The target is the DUF4351 domain-containing protein from Microcystis, in the form shown here, and the binder is a 91-residue minibinder.

Target sequence: MFGLSDLKQTRVYQEALAEGEERGLERGLERGLEQGLQEGERRVVENLLRVRFGELDPEIQAIISRILQLSPEEFTPLVLHCSKQELLKRFPPEKSRGN

Starting binder: MEEERRRAREEVERLLREKFERALREEVSPEDRRFFELAFDRFLERSPSLIEGLAELYLASREGRYEEALEENVSSIIRFIFEVARRVRRR

Computed backbone of the complex, before any changes:
Amino acid sequence: MFGLSDLKQTRVYQEALAEGEERGLERGLERGLEQGLQEGERRVVENLLRVRFGELDPEIQAIISRILQLSPEEFTPLVLHCSKQELLKRFPPEKSRGN
Amino acid sequence: MEEERRRAREEVERLLREKFERALREEVSPEDRRFFELAFDRFLERSPSLIEGLAELYLASREGRYEEALEENVSSIIRFIFEVARRVRRR
């Protein structure tokens, strides 16, 4: 059961939507798709990596954000065709000079 | 000679549409369907690079090795579109 503040908040939202319904819905949709597209792309990369390599170990988890800086057209061939070691080489951790 | 890629893009869009229509029928009342259809159309318009990547995955999956990844990606995209549409339509 909604409280009074929840009902008021729902009514205000519904009234705003009714007054700008068609245009507001389309703009809200466009904003939602834009804001959530990167999250959706992350899910795609995670799914591809999980199918290929099993669980997402910490090394792979650490580079997902860097992979996502590429467009899906760019990162999908890499995620499909590169081995785990090749991905880590292309997206190295920021530390360590080795030796 | 981009015929193979063009056919792959068309097949990816067909797969997306097929899964979308199935989910739409099962999860969305008829009165809300036009909005969810708008969300799907807008997603396709905004995601040409993702479609190209899925087309590459489709071509790779013909060997059977990546078929599961293709199915998981398509399903995740449909869920994402539904999450956005529901959030915008009502919270």
């Amino acid at each position: 059961m909604f409280g009074l503040s929840d009902l008021k908040q729902t009514r205000v939202y519904q009234e705003a939507l009714a007054e700008g319904e068609e245009r507001g819905l389309e703009r809200g949709l466009e904003r939602g798709l834009e804001q959530g597209l990167q999250e959706g792309e992350r899910r795609v990369v995670e799914n591809l990596l999980r199918v290929r390599f099993g669980e997402l170990d910490p090394e792979i988890q650490a580079i997902i954000s860097r992979i996502l800086q590429l467009s899906p057209e760019e990162f999908t061939p890499l995620v499909l065709h590169c081995s785990k070691q090749e991905l880590l080489k292309r997206f190295p951790p920021e530390k360590s000079r080795g030796n | 000679m981009e015929e193979e890629r063009r056919r792959a893009r068309e097949e990816v869009e067909r797969l997306l549409r097929e899964k979308f229509e199935r989910a739409l029928r099962e999860e969305v009342s008829p009165e809300d369907r036009r909005f969810f259809e708008l969300a799907f159309d807008r997603f396709l318009e905004r995601s040409p690079s993702l479609i190209e990547g899925l087309a590459e995955l489709y071509l790779a999956s013909r060997e059977g090795r990546y078929e599961e990844a293709l199915e998981e990606n398509v399903s995740s995209i449909i869920r994402f579109i539904f999450e956005v549409a529901r959030r915008v339509r009502r919270r």

Every structure discussed here is predicted, and each verdict on binding is computed from the interfaces in those predictions, not measured.

## Round 1: S49N and S76A

The replacements are S49N in the binder's helix 2 and S76A in its helix 3. Together they are computed to be unfavorable, so the parent stays as it was. In the parent, S49 packs against target P72 and its backbone hydrogen-bonds with the backbone of target E73, while S76 has no steady contact. The variant's pose is too uncertain to show what replaces these contacts. Asparagine is larger than serine, which may suit this close spot less well.

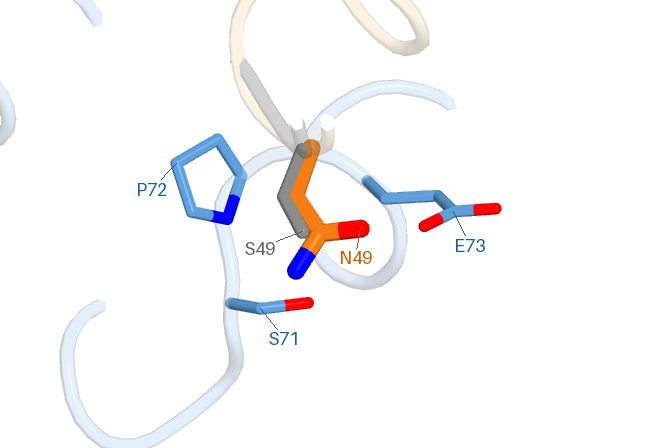
Close-up of S49N laid onto the parent's pose, with the old side chain gray, the new one orange and target residues S71, P72 and E73 blue. These views use one predicted model apiece and draw its polar contacts as dashes; the text goes by what most predictions agree on, which may be fewer bonds.

## Round 2: S47D, S49P and E68R

Two replacements fall in helix 2, S47D and S49P, and one in helix 3, E68R. The set is computed to be neutral, and the parent is kept. P49 still packs on target P72 but loses the backbone hydrogen bond with E73. D47 gives up a marginal contact with target L37, and position 68 touches nothing steadily before or after. Binder N73 newly packs on target N47, which may help offset the lost bond.

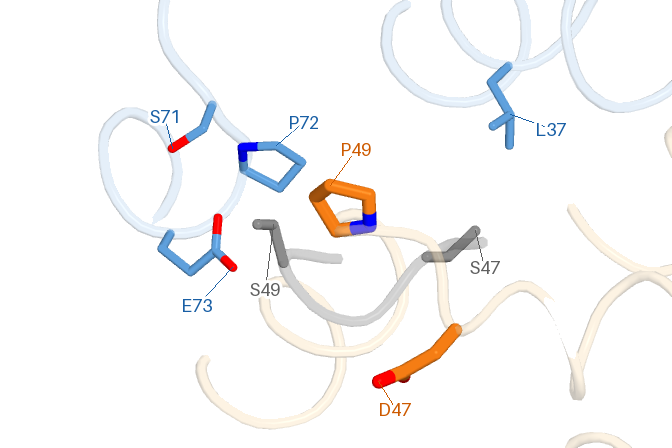
Close-up of S49P and S47D beside target residues L37, S71, P72 and E73.

## Round 3: Y66M and A69M

Y66M changes a loop residue, and A69M a residue near the start of helix 3. The pair is computed to be unfavorable and is not carried forward. The parent's Y66 packs on target R52 and L80, and A69 only grazes target V51. No reliable contacts can be read for either methionine. One plausible cost is the loss of tyrosine's flat aromatic ring beside R52, though A69M could be just as responsible.

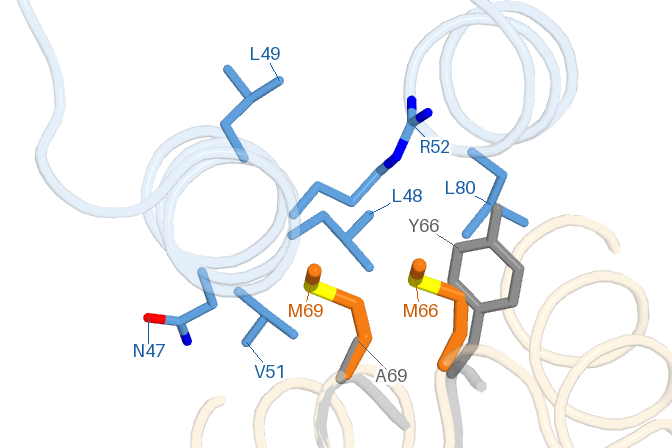
Close-up of Y66M and A69M laid onto the parent's pose, with target residues N47, L48, L49, V51, R52 and L80.

## Round 4: F35E and V84Y

F35E alters helix 2, and V84Y alters helix 3. This combination is computed to be strongly unfavorable, leaving the parent in place. F35 packs on target L25 and L29, and V84 on target L29, G32 and L33, so both belong to the greasy part of the interface. The prediction no longer places the complex with confidence. A charged glutamate is probably a poor substitute for phenylalanine among leucines, but the round does not separate its effect from that of the bulkier Y84.

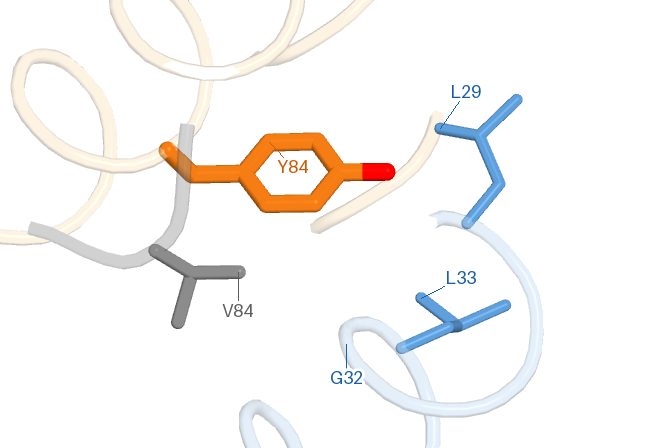
Close-up of V84Y with target residues L29, G32 and L33.

## Round 5: S49D, E56N and V88Q

Here S49D and E56N change helix 2, while V88Q changes helix 3. The three together are computed to be unfavorable, and the parent stands. Before the change, S49 sits at target P72 and E73, E56 packs on target P77, and V88 packs on target L25, G28 and L29. The new contacts cannot be read with confidence. Glutamine's polarity probably fits the leucines around position 88 less well than valine does, yet any of the three could carry the loss.

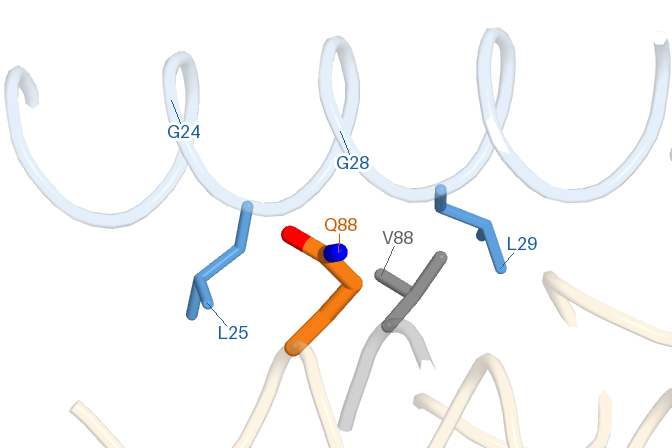
Close-up of V88Q with target residues G24, L25, G28 and L29.

## Round 6: A39M and E83W

A39M lies in helix 2 and E83W in helix 3. As a pair they are computed to be unfavorable, so neither enters the parent. The small A39 packs on target L29, whereas E83 makes no steady contact. The variant's interface is not confidently resolved. Methionine's extra bulk may crowd the helix at position 39, but tryptophan's part in the result remains unknown.

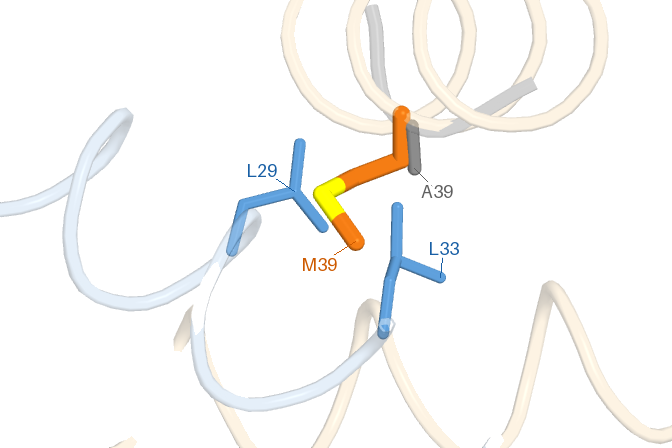
Close-up of A39M laid onto the parent's pose, with target residues L29 and L33.

## Round 7: S49Y and E72N

The replacements are S49Y in helix 2 and E72N in helix 3. They are computed to be unfavorable, and the parent remains unchanged. Y49 packs on both target P72 and E73, but the backbone hydrogen bond that S49 makes with E73 is gone. N72 loses a faint contact with target N47. The larger side chain thus gains surface contact without a predicted benefit, perhaps because its size disturbs the close approach here.

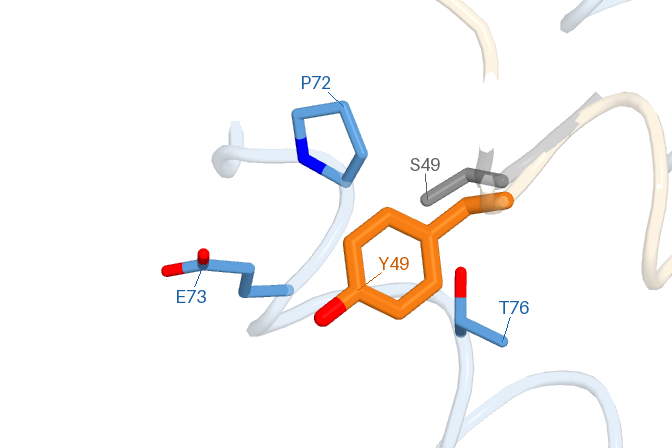
Close-up of S49Y in the new pose, with the old binder laid onto it and target residues P72, E73 and T76.

## Round 8: R42K and S47L

Both replacements, R42K and S47L, are in helix 2. They are computed to be unfavorable together, and the parent is retained. R42 forms a salt bridge with target E26; K42 instead makes only marginal contact with target L29, E30 and L33. Meanwhile, L47 packs on target L37, which S47 merely grazes. Since the leucine gains contact, the lost charge pairing is the likelier cost, though this is only an inference.

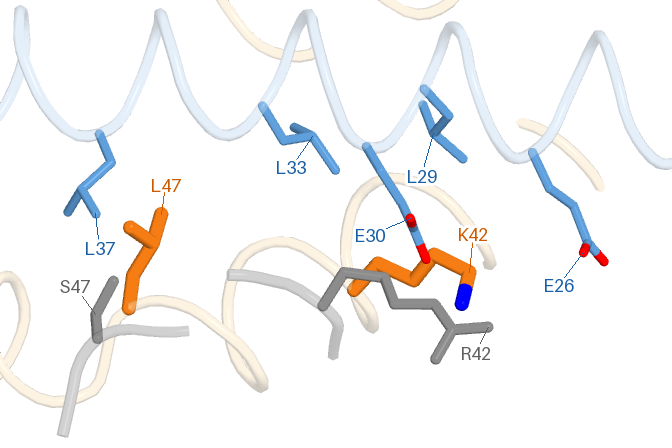
Close-up of R42K and S47L with target residues E26, L29, E30, L33 and L37.

## Round 9: L50G and Y66F

L50G changes helix 2, and Y66F changes the loop before helix 3. The double change is computed to be unfavorable, so the parent goes forward intact. L50 packs on target P72, and Y66 on target R52 and L80. Neither new residue has a dependable set of contacts. Glycine has no side chain with which to replace leucine's packing, a likely weakness, while the effect of removing tyrosine's hydroxyl cannot be isolated.

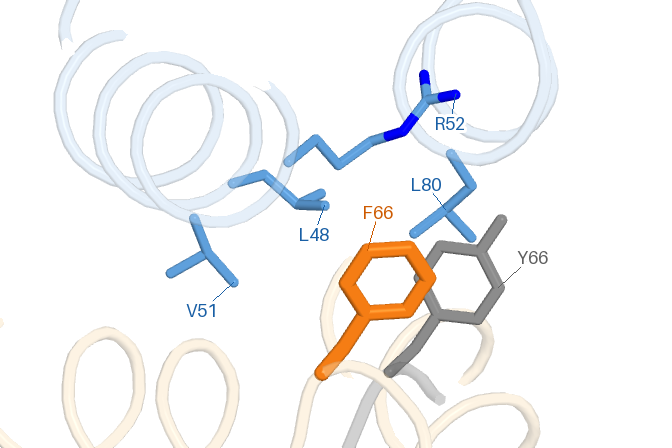
Close-up of Y66F with target residues L48, V51, R52 and L80.

## Round 10: A39I and R46P

Helix 2 receives both replacements, A39I and R46P. They are computed to be strongly unfavorable, and the parent is kept. A39 packs on target L29, while R46 forms a salt bridge with target E34. The prediction is not confident enough to show the new interface. Proline carries no charge to pair with E34, which may account for part of the loss; the bulkier I39 may also contribute.

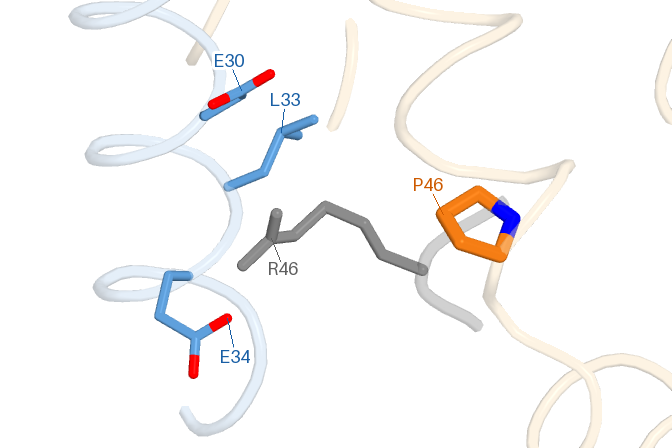
Close-up of R46P laid onto the parent's pose, with target residues E30, L33 and E34.

## Round 11: E52D, E68L and E83P

E52D falls in helix 2, and E68L and E83P in helix 3. The trio is computed to be unfavorable and is set aside. E52 packs on target E73 despite their like charges, and aspartate would keep that negative charge on a shorter side chain. Binder positions 68 and 83 have no steady target contacts in the parent. With no confident variant pose, the contacts do not explain the result.

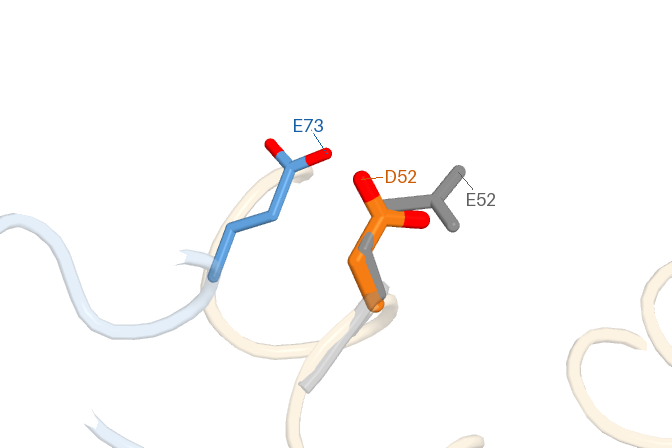
Close-up of E52D laid onto the parent's pose, with target residue E73.

## Round 12: E52F, G53Q and E56Q

Three helix 2 replacements, E52F, G53Q and E56Q, are made together. They are computed to be neutral, so the parent does not change. F52 packs on target P72, E73 and T76, and Q53 on target E41 and F75. Q56 exchanges target P77 for T76. S49 gains a hydrogen bond to target E41 and Y66 packs on L48, but L57 loses its packing on L48. New contacts and disrupted old ones may roughly cancel.

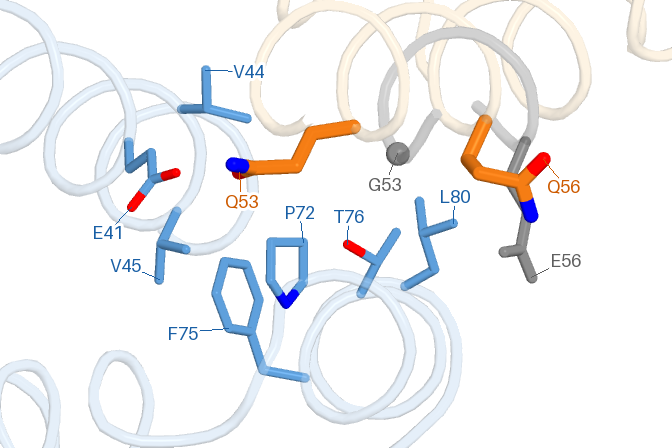
Close-up of G53Q and E56Q with target residues E41, V44, V45, P72, F75, T76 and L80.

## Round 13: L50F and E72D

L50F is in helix 2, and E72D is in helix 3. The pair is computed to be favorable, and this variant becomes the new parent. L50 packs only on target P72; F50 keeps that contact and adds L37, G40, E41 and V44. S49 also gains hydrogen bonds to target S71 and to the backbone of E73. D72, like E72, only skims target N47. Phenylalanine's larger nonpolar surface is a reasonable explanation, though E72D is not tested alone.

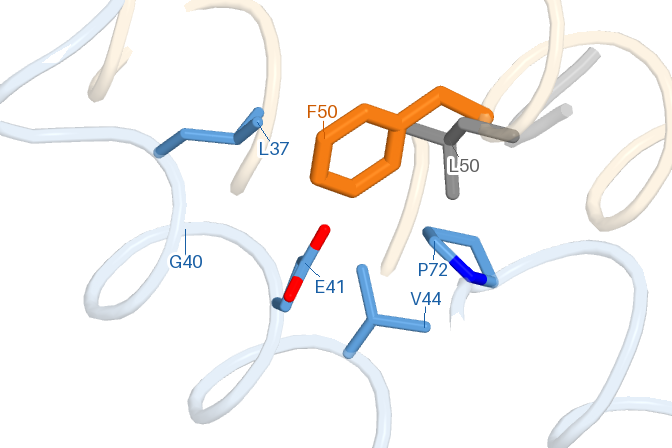
Close-up of L50F with target residues L37, G40, E41, V44 and P72.

## Round 14: F50Y and V84E

F50Y modifies the new helix 2 phenylalanine, and V84E modifies helix 3. Together they are computed to be unfavorable, so F50 and V84 stay in the parent. Y50 packs on the same five target residues as F50. V84, however, packs on target G32 and L33, while E84 has only weak contact with G28, L29 and G32. F35 also loses L29, and N73 its hydrogen bond to N47. Glutamate's charge is probably ill suited to this nonpolar spot.

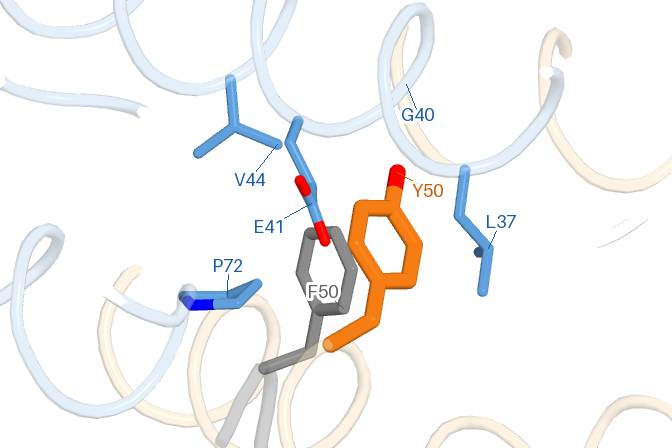
Close-up of F50Y with target residues L37, G40, E41, V44 and P72.

## Round 15: A69V and F80R

Both replacements, A69V and F80R, are in helix 3. They are computed to be strongly favorable and become part of the parent. V69 packs on target N47 and L48, where A69 packed on V51. F80 packs on target L33, G36 and G40; R80 keeps only G36 but forms a salt bridge with E39. Elsewhere, D72 pairs with target R43, F43 packs on L33 and Y66 on L48, while S49, L57 and N73 each lose a contact. The new opposite-charge pairing may outweigh the packing lost at position 80.

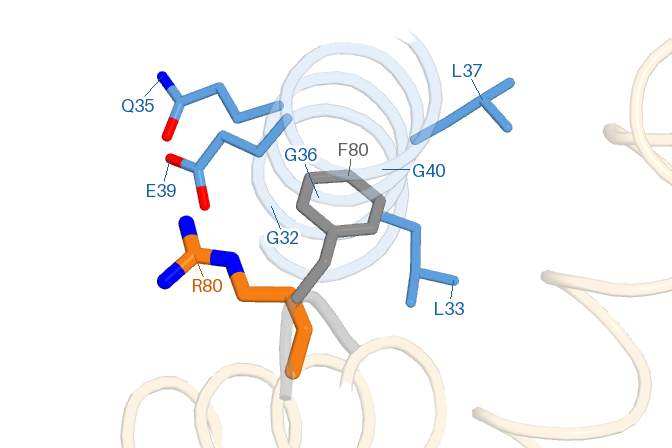
Close-up of F80R with target residues G32, L33, Q35, G36, L37, E39 and G40.

## Round 16: M1S, R46K and E52G

M1S is at the binder's start, while R46K and E52G are in helix 2. The set is computed to be favorable and is carried forward. R46 packs on and pairs with target E30; K46 shifts to E34, also packing on L33. G52 nearly abandons target E73, which gains a salt bridge with binder R9. S49 regains its hydrogen bond to S71, while R42 loses its salt bridge with E26, F50 its packing on P72 and E56 its packing on L80. Removing E52's like charge near E73 may help, but its share is not isolated. Position 1 touches nothing steadily.

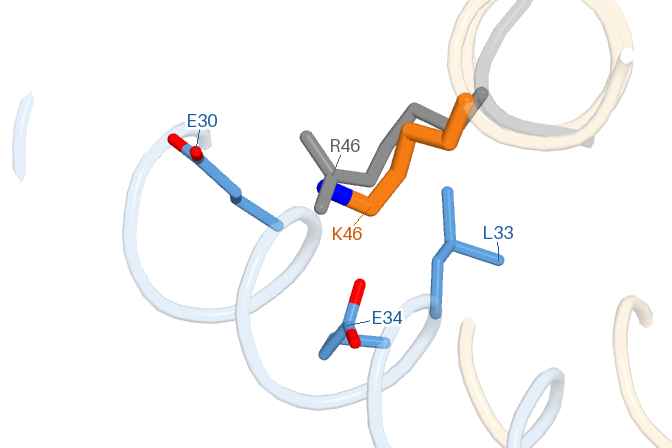
Close-up of R46K with target residues E30, L33 and E34.

## Round 17: F50V and R91Y

F50V returns to helix 2, and R91Y changes the binder's last residue. The pair is computed to be strongly unfavorable, and the parent is left unaltered. F50 packs on target L37, G40, E41 and V44, but V50 makes only slight contact with L37, E41 and P72. K46 loses its salt bridge with E34, and S47 its packing on L37, although R42 regains E26. Valine is probably too small to fill phenylalanine's place. Position 91 has no steady contact in either design.

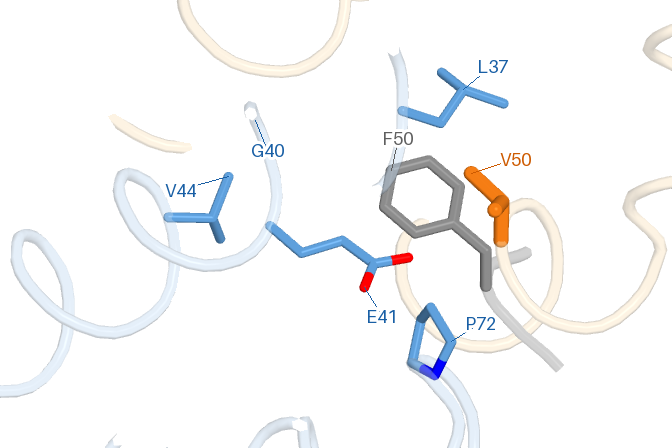
Close-up of F50V with target residues L37, G40, E41, V44 and P72.

## The best design and its lessons

The best design overall is the one from round 16, computed to be strongly favorable relative to the start.

Final binder: SEEERRRAREEVERLLREKFERALREEVSPEDRRFFELAFDRFLEKSPSFIGGLAELYLASREGRYEEVLEDNVSSIIRRIFEVARRVRRR

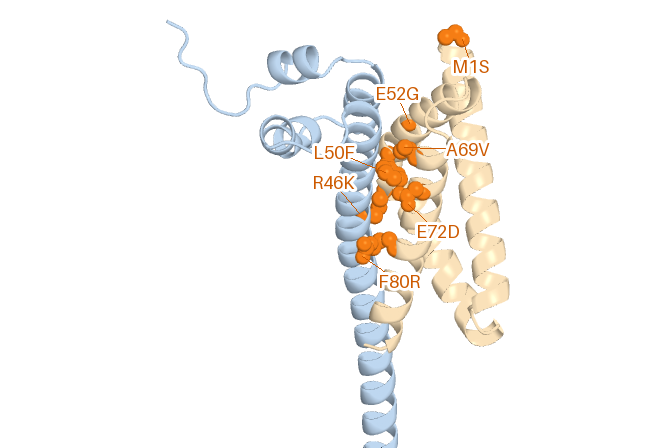
The whole final complex, with the target pale blue, the binder pale orange and the side chains that differ from the start shown as orange spheres.

The predictions favor a binder that lays a nonpolar strip along the target's leucine- and glycine-rich helix and surrounds it with matched charges. F35, L38, A39, F43, V84 and V88 form much of that strip against target L25, L29 and L33. Charged or polar replacements at 35, 84 and 88 appear only in unfavorable sets, as do larger side chains at A39.

Position 50 favors phenylalanine, which reaches target L37, G40, E41 and V44. Glycine, tyrosine and valine there all belong to unfavorable pairs, so the preference is consistent but not isolated. Y66 is best kept for its packing around target R52 and L80, since both alternatives occur in unfavorable pairs. Position 49 favors a compact residue: serine is retained and proline appears in a neutral set, whereas asparagine, aspartate and tyrosine do not fare well in theirs.

At the edges, positive side chains suit the target's glutamates: K46 with E34, R80 with E39 and R9 with E73. Binder D72 answers target R43. R42 can pair with E26, but the best design lacks that bond, so it does not seem essential. What to avoid is charge within the leucine strip, bulk at positions 39 and 49, and loss of the large nonpolar ring at 50. Most of these replacements were tested in company, so each lesson is a predicted tendency and not a settled rule.